The starting design is a 93-residue minibinder that lays its strands across the helices of an AraC effector-binding domain-containing protein from Dyadobacter.

Target sequence: MQLKTIAPIHVFSFETVTTLRDLSRFVRVVVRQLYKDAIQNDLEITGPVYWVYKGADGNPDTPFTLTIALPVSQTEETITNSDFKLQTLPAFRCMSCIHEGEWSKLGDTYGGIISEILVKEPAMNGENREIYINMDFDHPERNITEVQIGLI

Starting binder: MSKKEDVELLPVFPSKSDDPDNPIIVTIFFAVRKGKKVKVFGSSFGLEGELEDAEEGLEKLVKEIEKELSPEARKKLEKLAKKALKLIRELFS

The binder's Pro14 and Ile24 sit by the target's Leu23, its Lys16 reaches an aromatic cluster, and its Phe13 and Phe29 cover the target's Tyr110 and Ile114. Every structure and binding outcome here comes from computation, not experiment. Each variant is built on and compared with the working design, the best so far.

What happens with Leu10Val, Val12Lys, Ile24Val and Leu91Pro together? On the target, Leu10 grazes Ile114 and Leu118, Val12 meets Leu20 and Gly58, Ile24 covers Leu23, Ser24 and Val27, and Leu91 touches Leu20 and Pro60. The variant scores below the start. Despite a new salt bridge elsewhere, Val24 loses target Val27, and positions 12 and 91 lose target Leu20, so poorer hydrophobic coverage may be responsible.

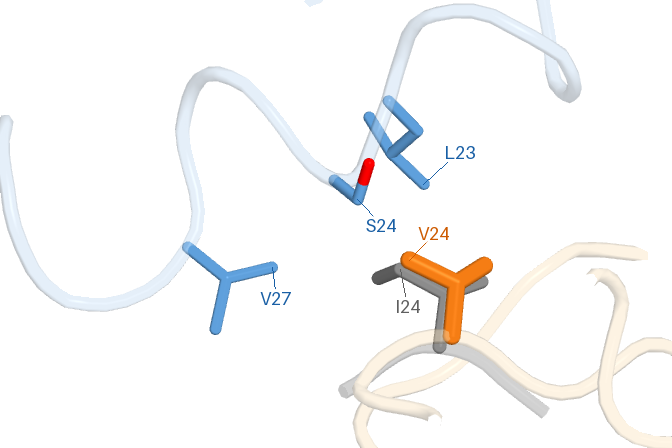
Ile24Val beside target Leu23, Ser24 and Val27, with the old side chain gray, the new one orange and the target's residues blue. These views use one predicted model apiece and draw its polar contacts as dashes; the text follows the consensus of the predictions, so the two can differ.

How do Ser15Leu, Ser17Asp, Ile24Leu and Glu90Gln fare? The original residues meet, respectively, the target's Leu106, Trp103 (faintly), the Leu23 patch and Arg21. The predicted effect is strongly negative. Leu15 adds target Tyr110, but Leu24 keeps only target Leu23. Side-chain shape at 24 may matter, though no mutation is isolated.

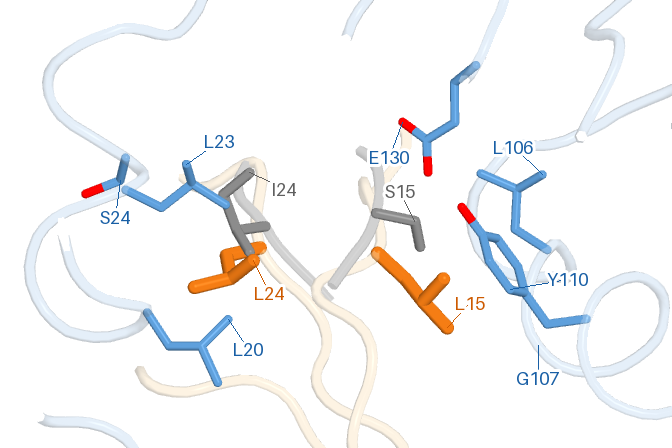
Ser15Leu and Ile24Leu near target Leu23, Ser24, Leu106 and Tyr110.

What about Lys3Glu, Val12Pro, Arg33Lys and Glu48Gly? Lys3 has no steady partner, Val12 touches target Leu20 and Gly58, and Arg33 and Glu48 brush target Leu118 and Ser24 respectively. This combination scores below the start. Pro12 keeps only Gly58, and the other new residues make no lasting contact. Any of these changes could contribute.

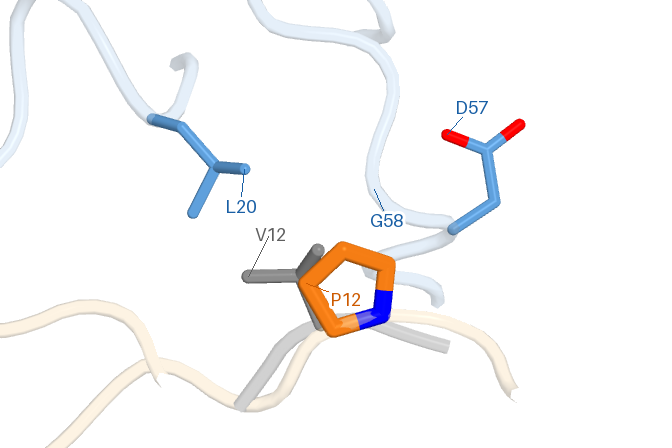
Val12Pro near target Leu20, Asp57 and Gly58.

How does arginine do in Lys16Arg and Phe29Arg? Lys16 lies against target Trp51, Trp103 and Tyr132, and Phe29 against target Gly107, Tyr110, Gly111 and Ile114. The pair scores far below the start. Arg16 keeps its aromatic neighbors, while Arg29 hydrogen bonds to the Gly107 backbone but leaves Gly111. A charge on that nonpolar surface is a plausible cost.

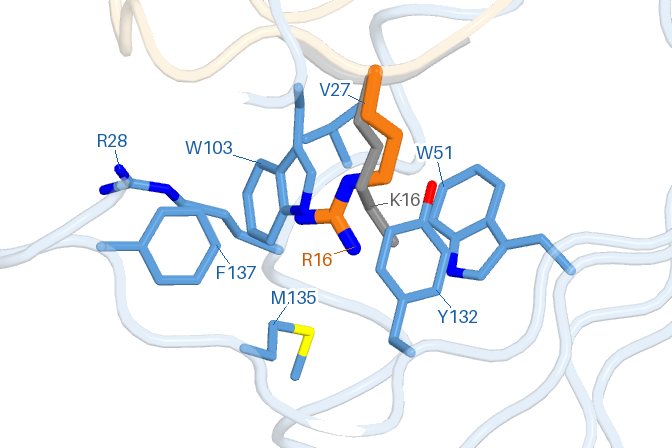
Lys16Arg among target Trp51, Trp103 and Tyr132.

What does Val12Pro do alone, at the loop position touching target Leu20 and Gly58? Its predicted effect is positive, and it enters the working design. Proline retains only Gly58, so contacts do not explain the gain; it may stiffen the loop. The earlier loss with this mutation probably involved its companions.

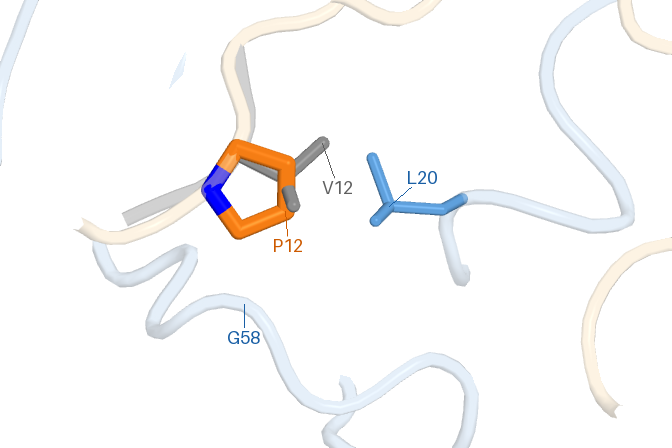
Val12Pro beside target Leu20 and Gly58.

What follows from Pro12Thr and Leu87His, whose old side chains touch target Gly58 and Pro60 respectively? The variant scores far below the working design. Thr12 still meets Gly58, but His87 lets go of Pro60. Lost loop rigidity, lost packing or both could be responsible.

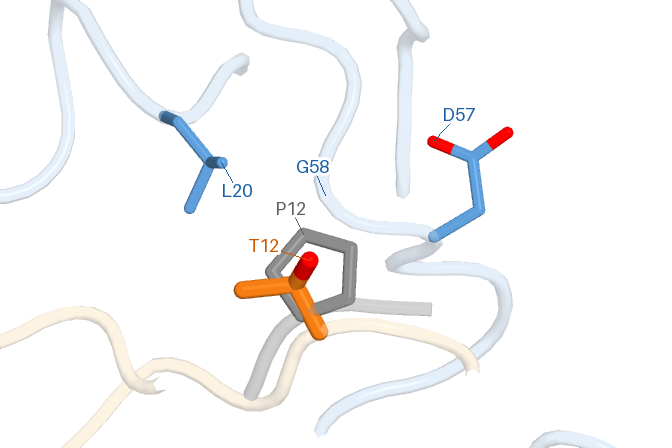
Pro12Thr near target Leu20, Asp57 and Gly58.

How does Phe29Met fare, replacing the ring that spans target Gly107, Tyr110, Gly111 and Ile114? The predicted effect is strongly negative. Methionine reaches only Ile114. Glycines leave a flat opening on a helix, which a broad ring probably fills better than a flexible chain.

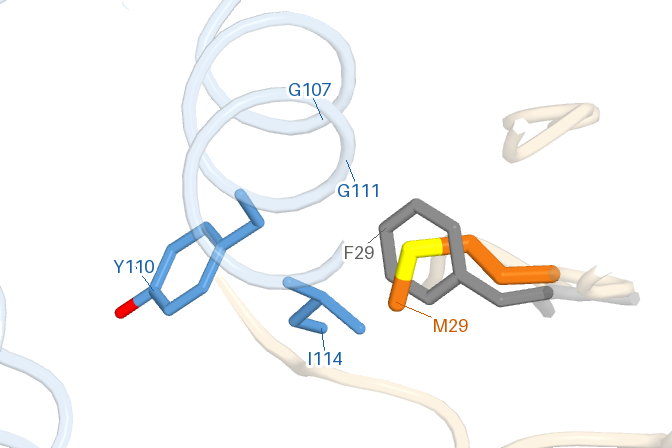
Phe29Met against target Gly107, Tyr110, Gly111 and Ile114.

What comes of Arg33Asn, where arginine skims target Leu118? It scores below the working design. Asn33 has no steady partner, although contacts appear elsewhere. Arginine's reach may help, but the contacts offer little explanation.

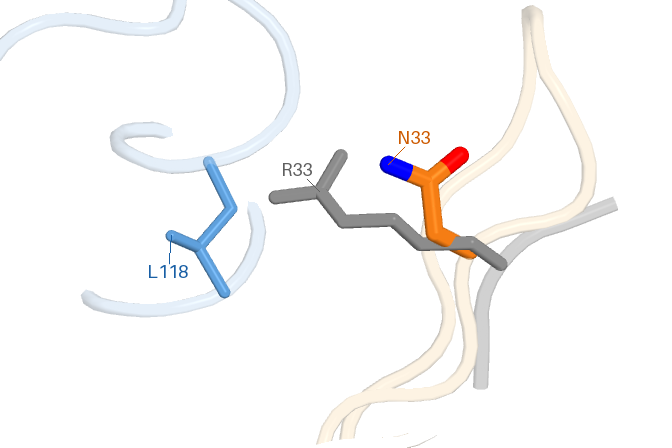
Arg33Asn near target Leu118.

How do Glu8Phe, Pro12Val, Lys16Pro and Phe29Leu combine? Glu8 has no stable contact, while the others meet the target's Gly58, aromatic cluster and Tyr110 helix respectively. The result scores far below the working design. Phe8 gains target Leu118 and Val12 regains target Leu20, but Pro16 loses target Trp103 and Leu29 holds only Tyr110. Putting proline in a strand and removing the ring are both plausible costs.

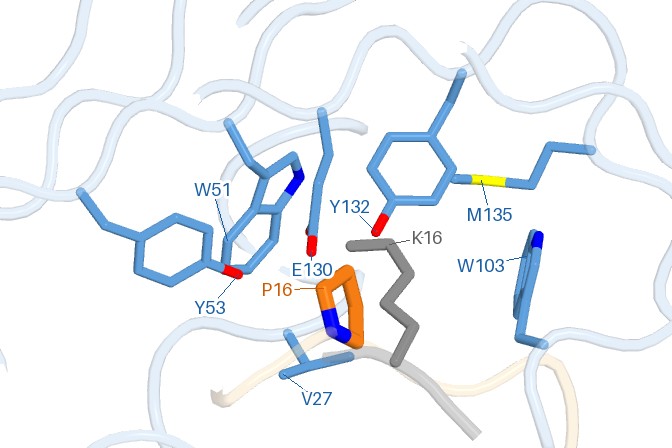
Lys16Pro among target Trp51, Trp103 and Tyr132.

What does Pro14Lys do where proline nestles against target Leu20, Leu23 and Tyr53? Its predicted effect is strongly negative. Lysine trades Leu23 for target Phe64, and this hydrophobic recess likely suits a compact, uncharged residue better.

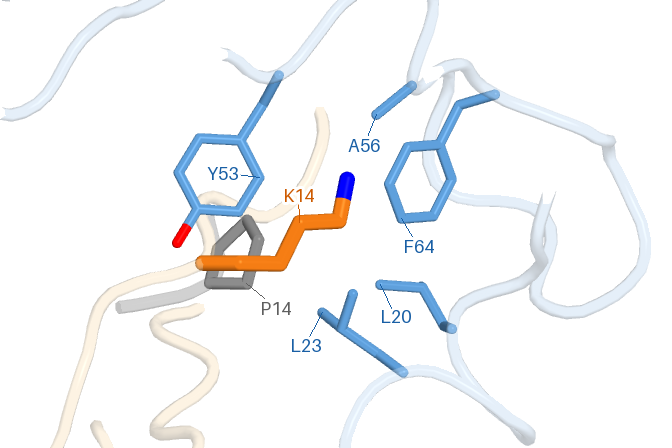
Pro14Lys among target Leu20, Leu23, Tyr53 and Phe64.

And Ile24Val by itself, at the contact with target Leu23, Ser24 and Val27? It scores far below the working design. Valine no longer reaches Val27, and the binder's Asp18 loses a hydrogen bond to target Ser104. Isoleucine's extra carbon appears important to the fit.

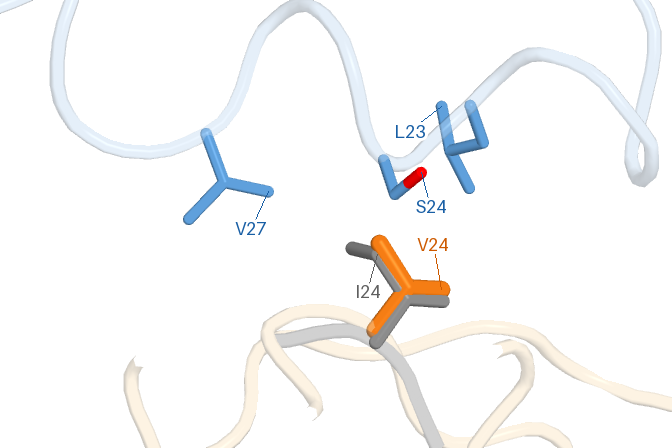
Ile24Val beside target Leu23, Ser24 and Val27.

How does Pro14Arg fare in proline's site among target Leu20, Leu23 and Tyr53? The predicted effect is strongly negative. Arginine keeps those partners and adds target Phe64. As with lysine, burying a charge or losing proline's backbone restraint may outweigh any new contact.

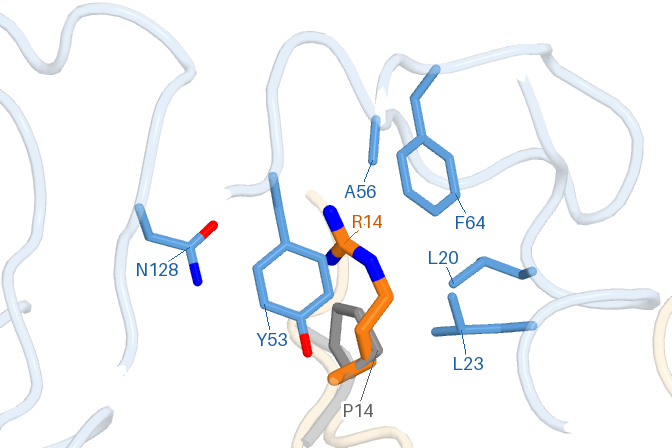
Pro14Arg among target Leu20, Leu23, Tyr53 and Phe64.

What about Ser17Thr, at a loop residue that lightly touches target Trp103? This variant scores far below the working design. Threonine grazes Trp103 and target Phe137, which hardly explains the drop. Its branched side chain might disturb the loop.

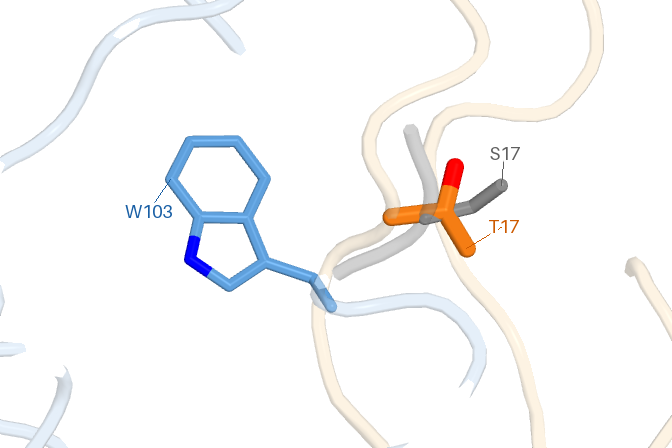
Ser17Thr beside target Trp103.

What happens with Arg33Met and Glu90Met? Arg33 brushes target Leu118, while Glu90 touches target Pro60 and has a backbone hydrogen bond with target Arg21. Their joint predicted effect is negative. Met33 makes no steady contact, and Met90 keeps only Pro60. Losing the bond or the acidic group near Arg21 may contribute.

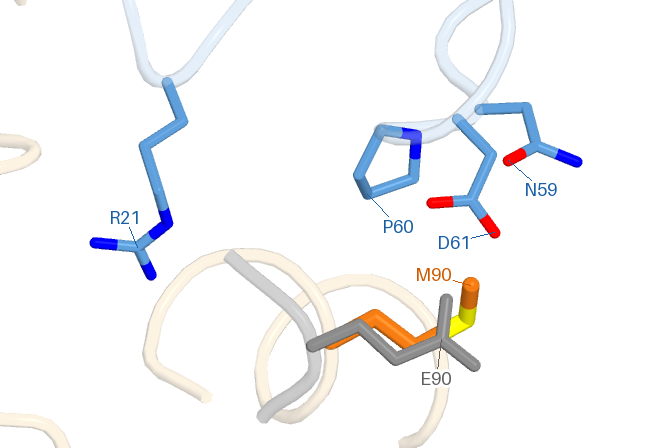
Glu90Met near target Arg21 and Pro60.

How does Lys16Leu do, where lysine rests against target Trp51, Trp103 and Tyr132? It scores above the working design and is carried forward. Leucine keeps those rings and adds target Val27. It probably supplies nonpolar surface without the cost of burying a charge.

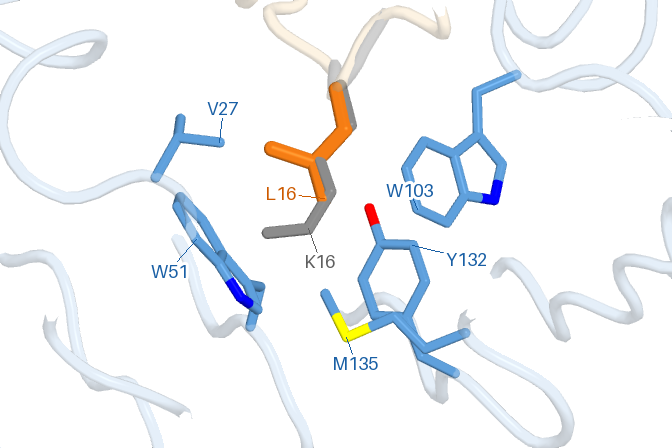
Lys16Leu among target Val27, Trp51, Trp103 and Tyr132.

What does Arg33Lys do alone, at the glancing contact with target Leu118? The predicted effect is about neutral, and arginine stays. Lysine has no steady contact, so that touch seems dispensable. Since the asparagine and methionine variants fared worse, positive charge may be what counts here.

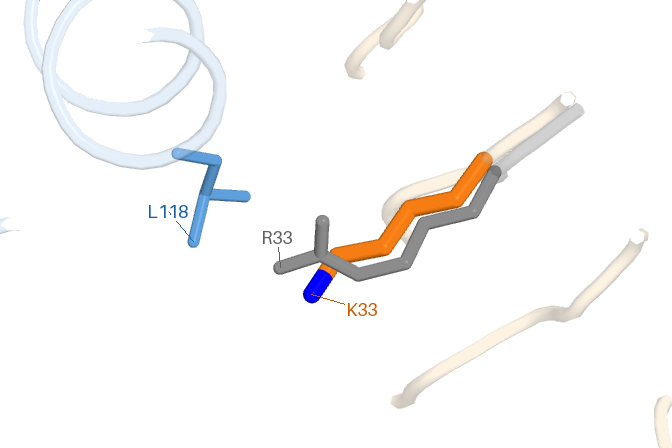
Arg33Lys near target Leu118.

What comes of Pro12Ser with Gly42Asn? Pro12 now touches target Leu20 and Gly58, while Gly42 has no partner. The predicted effect is positive, and both join the working design. Ser12 only skims target Ala56, Asp57 and Gly58, but Asn42 hydrogen bonds to target Asp108. That bond could explain the gain, though neither mutation is tested alone.

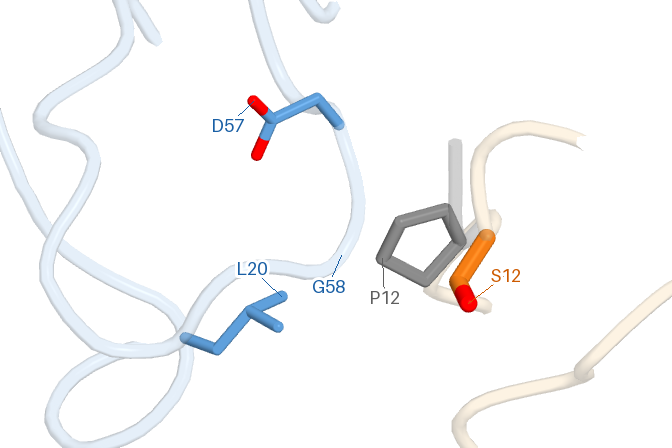
Pro12Ser near target Leu20, Asp57 and Gly58.

How do Phe13Ile, Ile25Thr, Leu47Phe and Glu90Asp fare together? On the target, Phe13 meets Tyr110, Ile114 and Asn128, Ile25 touches Ser104, Leu47 grazes Leu20, and Glu90 engages Arg21 and Pro60. The variant scores above the working design and replaces it. Ile13 keeps only Tyr110 and Thr25 loses contact, but Phe47 lies against Arg21, with which Asp90 retains the backbone bond. The binder's Ser12 and Glu48 gain hydrogen bonds to the target's Gly58 backbone and Ser24 respectively. These gains may outweigh the lost packing, but no single mutation can be credited.

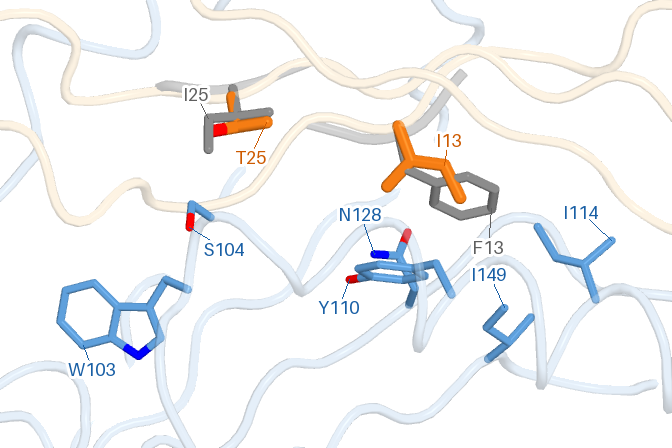
Phe13Ile and Ile25Thr near target Ser104, Tyr110, Ile114 and Asn128.

This last variant is the best overall, scoring far above the start with a confidently predicted interface. It carries Val12Ser, Phe13Ile, Lys16Leu, Ile25Thr, Gly42Asn, Leu47Phe and Glu90Asp.

Final binder: MSKKEDVELLPSIPSLSDDPDNPITVTIFFAVRKGKKVKVFNSSFGFEGELEDAEEGLEKLVKEIEKELSPEARKKLEKLAKKALKLIRDLFS

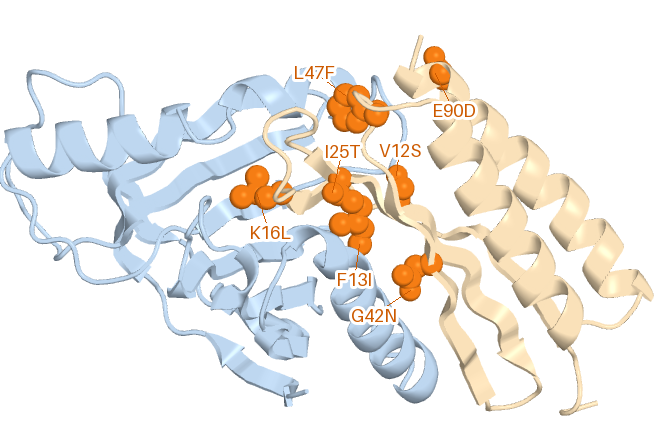
The final complex, with the target pale blue, the binder pale orange and side chains that differ from the start as orange spheres.

For this target, the predictions favor a closely fitted nonpolar center on the binder: compact Pro14 against target Leu20, Leu23 and Tyr53, Leu16 in the aromatic cluster, Ile24 reaching target Val27, and the Phe29 ring over target Tyr110, Gly111 and Ile114. The binder's Val38 and Val40 extend that surface, and its Asp18 bonds to the backbone of target Trp103 and Ser104, though these positions go untested.

Around the rim, the favored design has Ser12 and Asn42 making hydrogen bonds, and Phe47 and Asp90 beside target Arg21, all supported only in combination. The predictions also favor keeping serine at binder position 17 and a positive residue at 33. They argue against long, charged side chains at 14, trimming the isoleucine at 24, and giving up the ring at 29.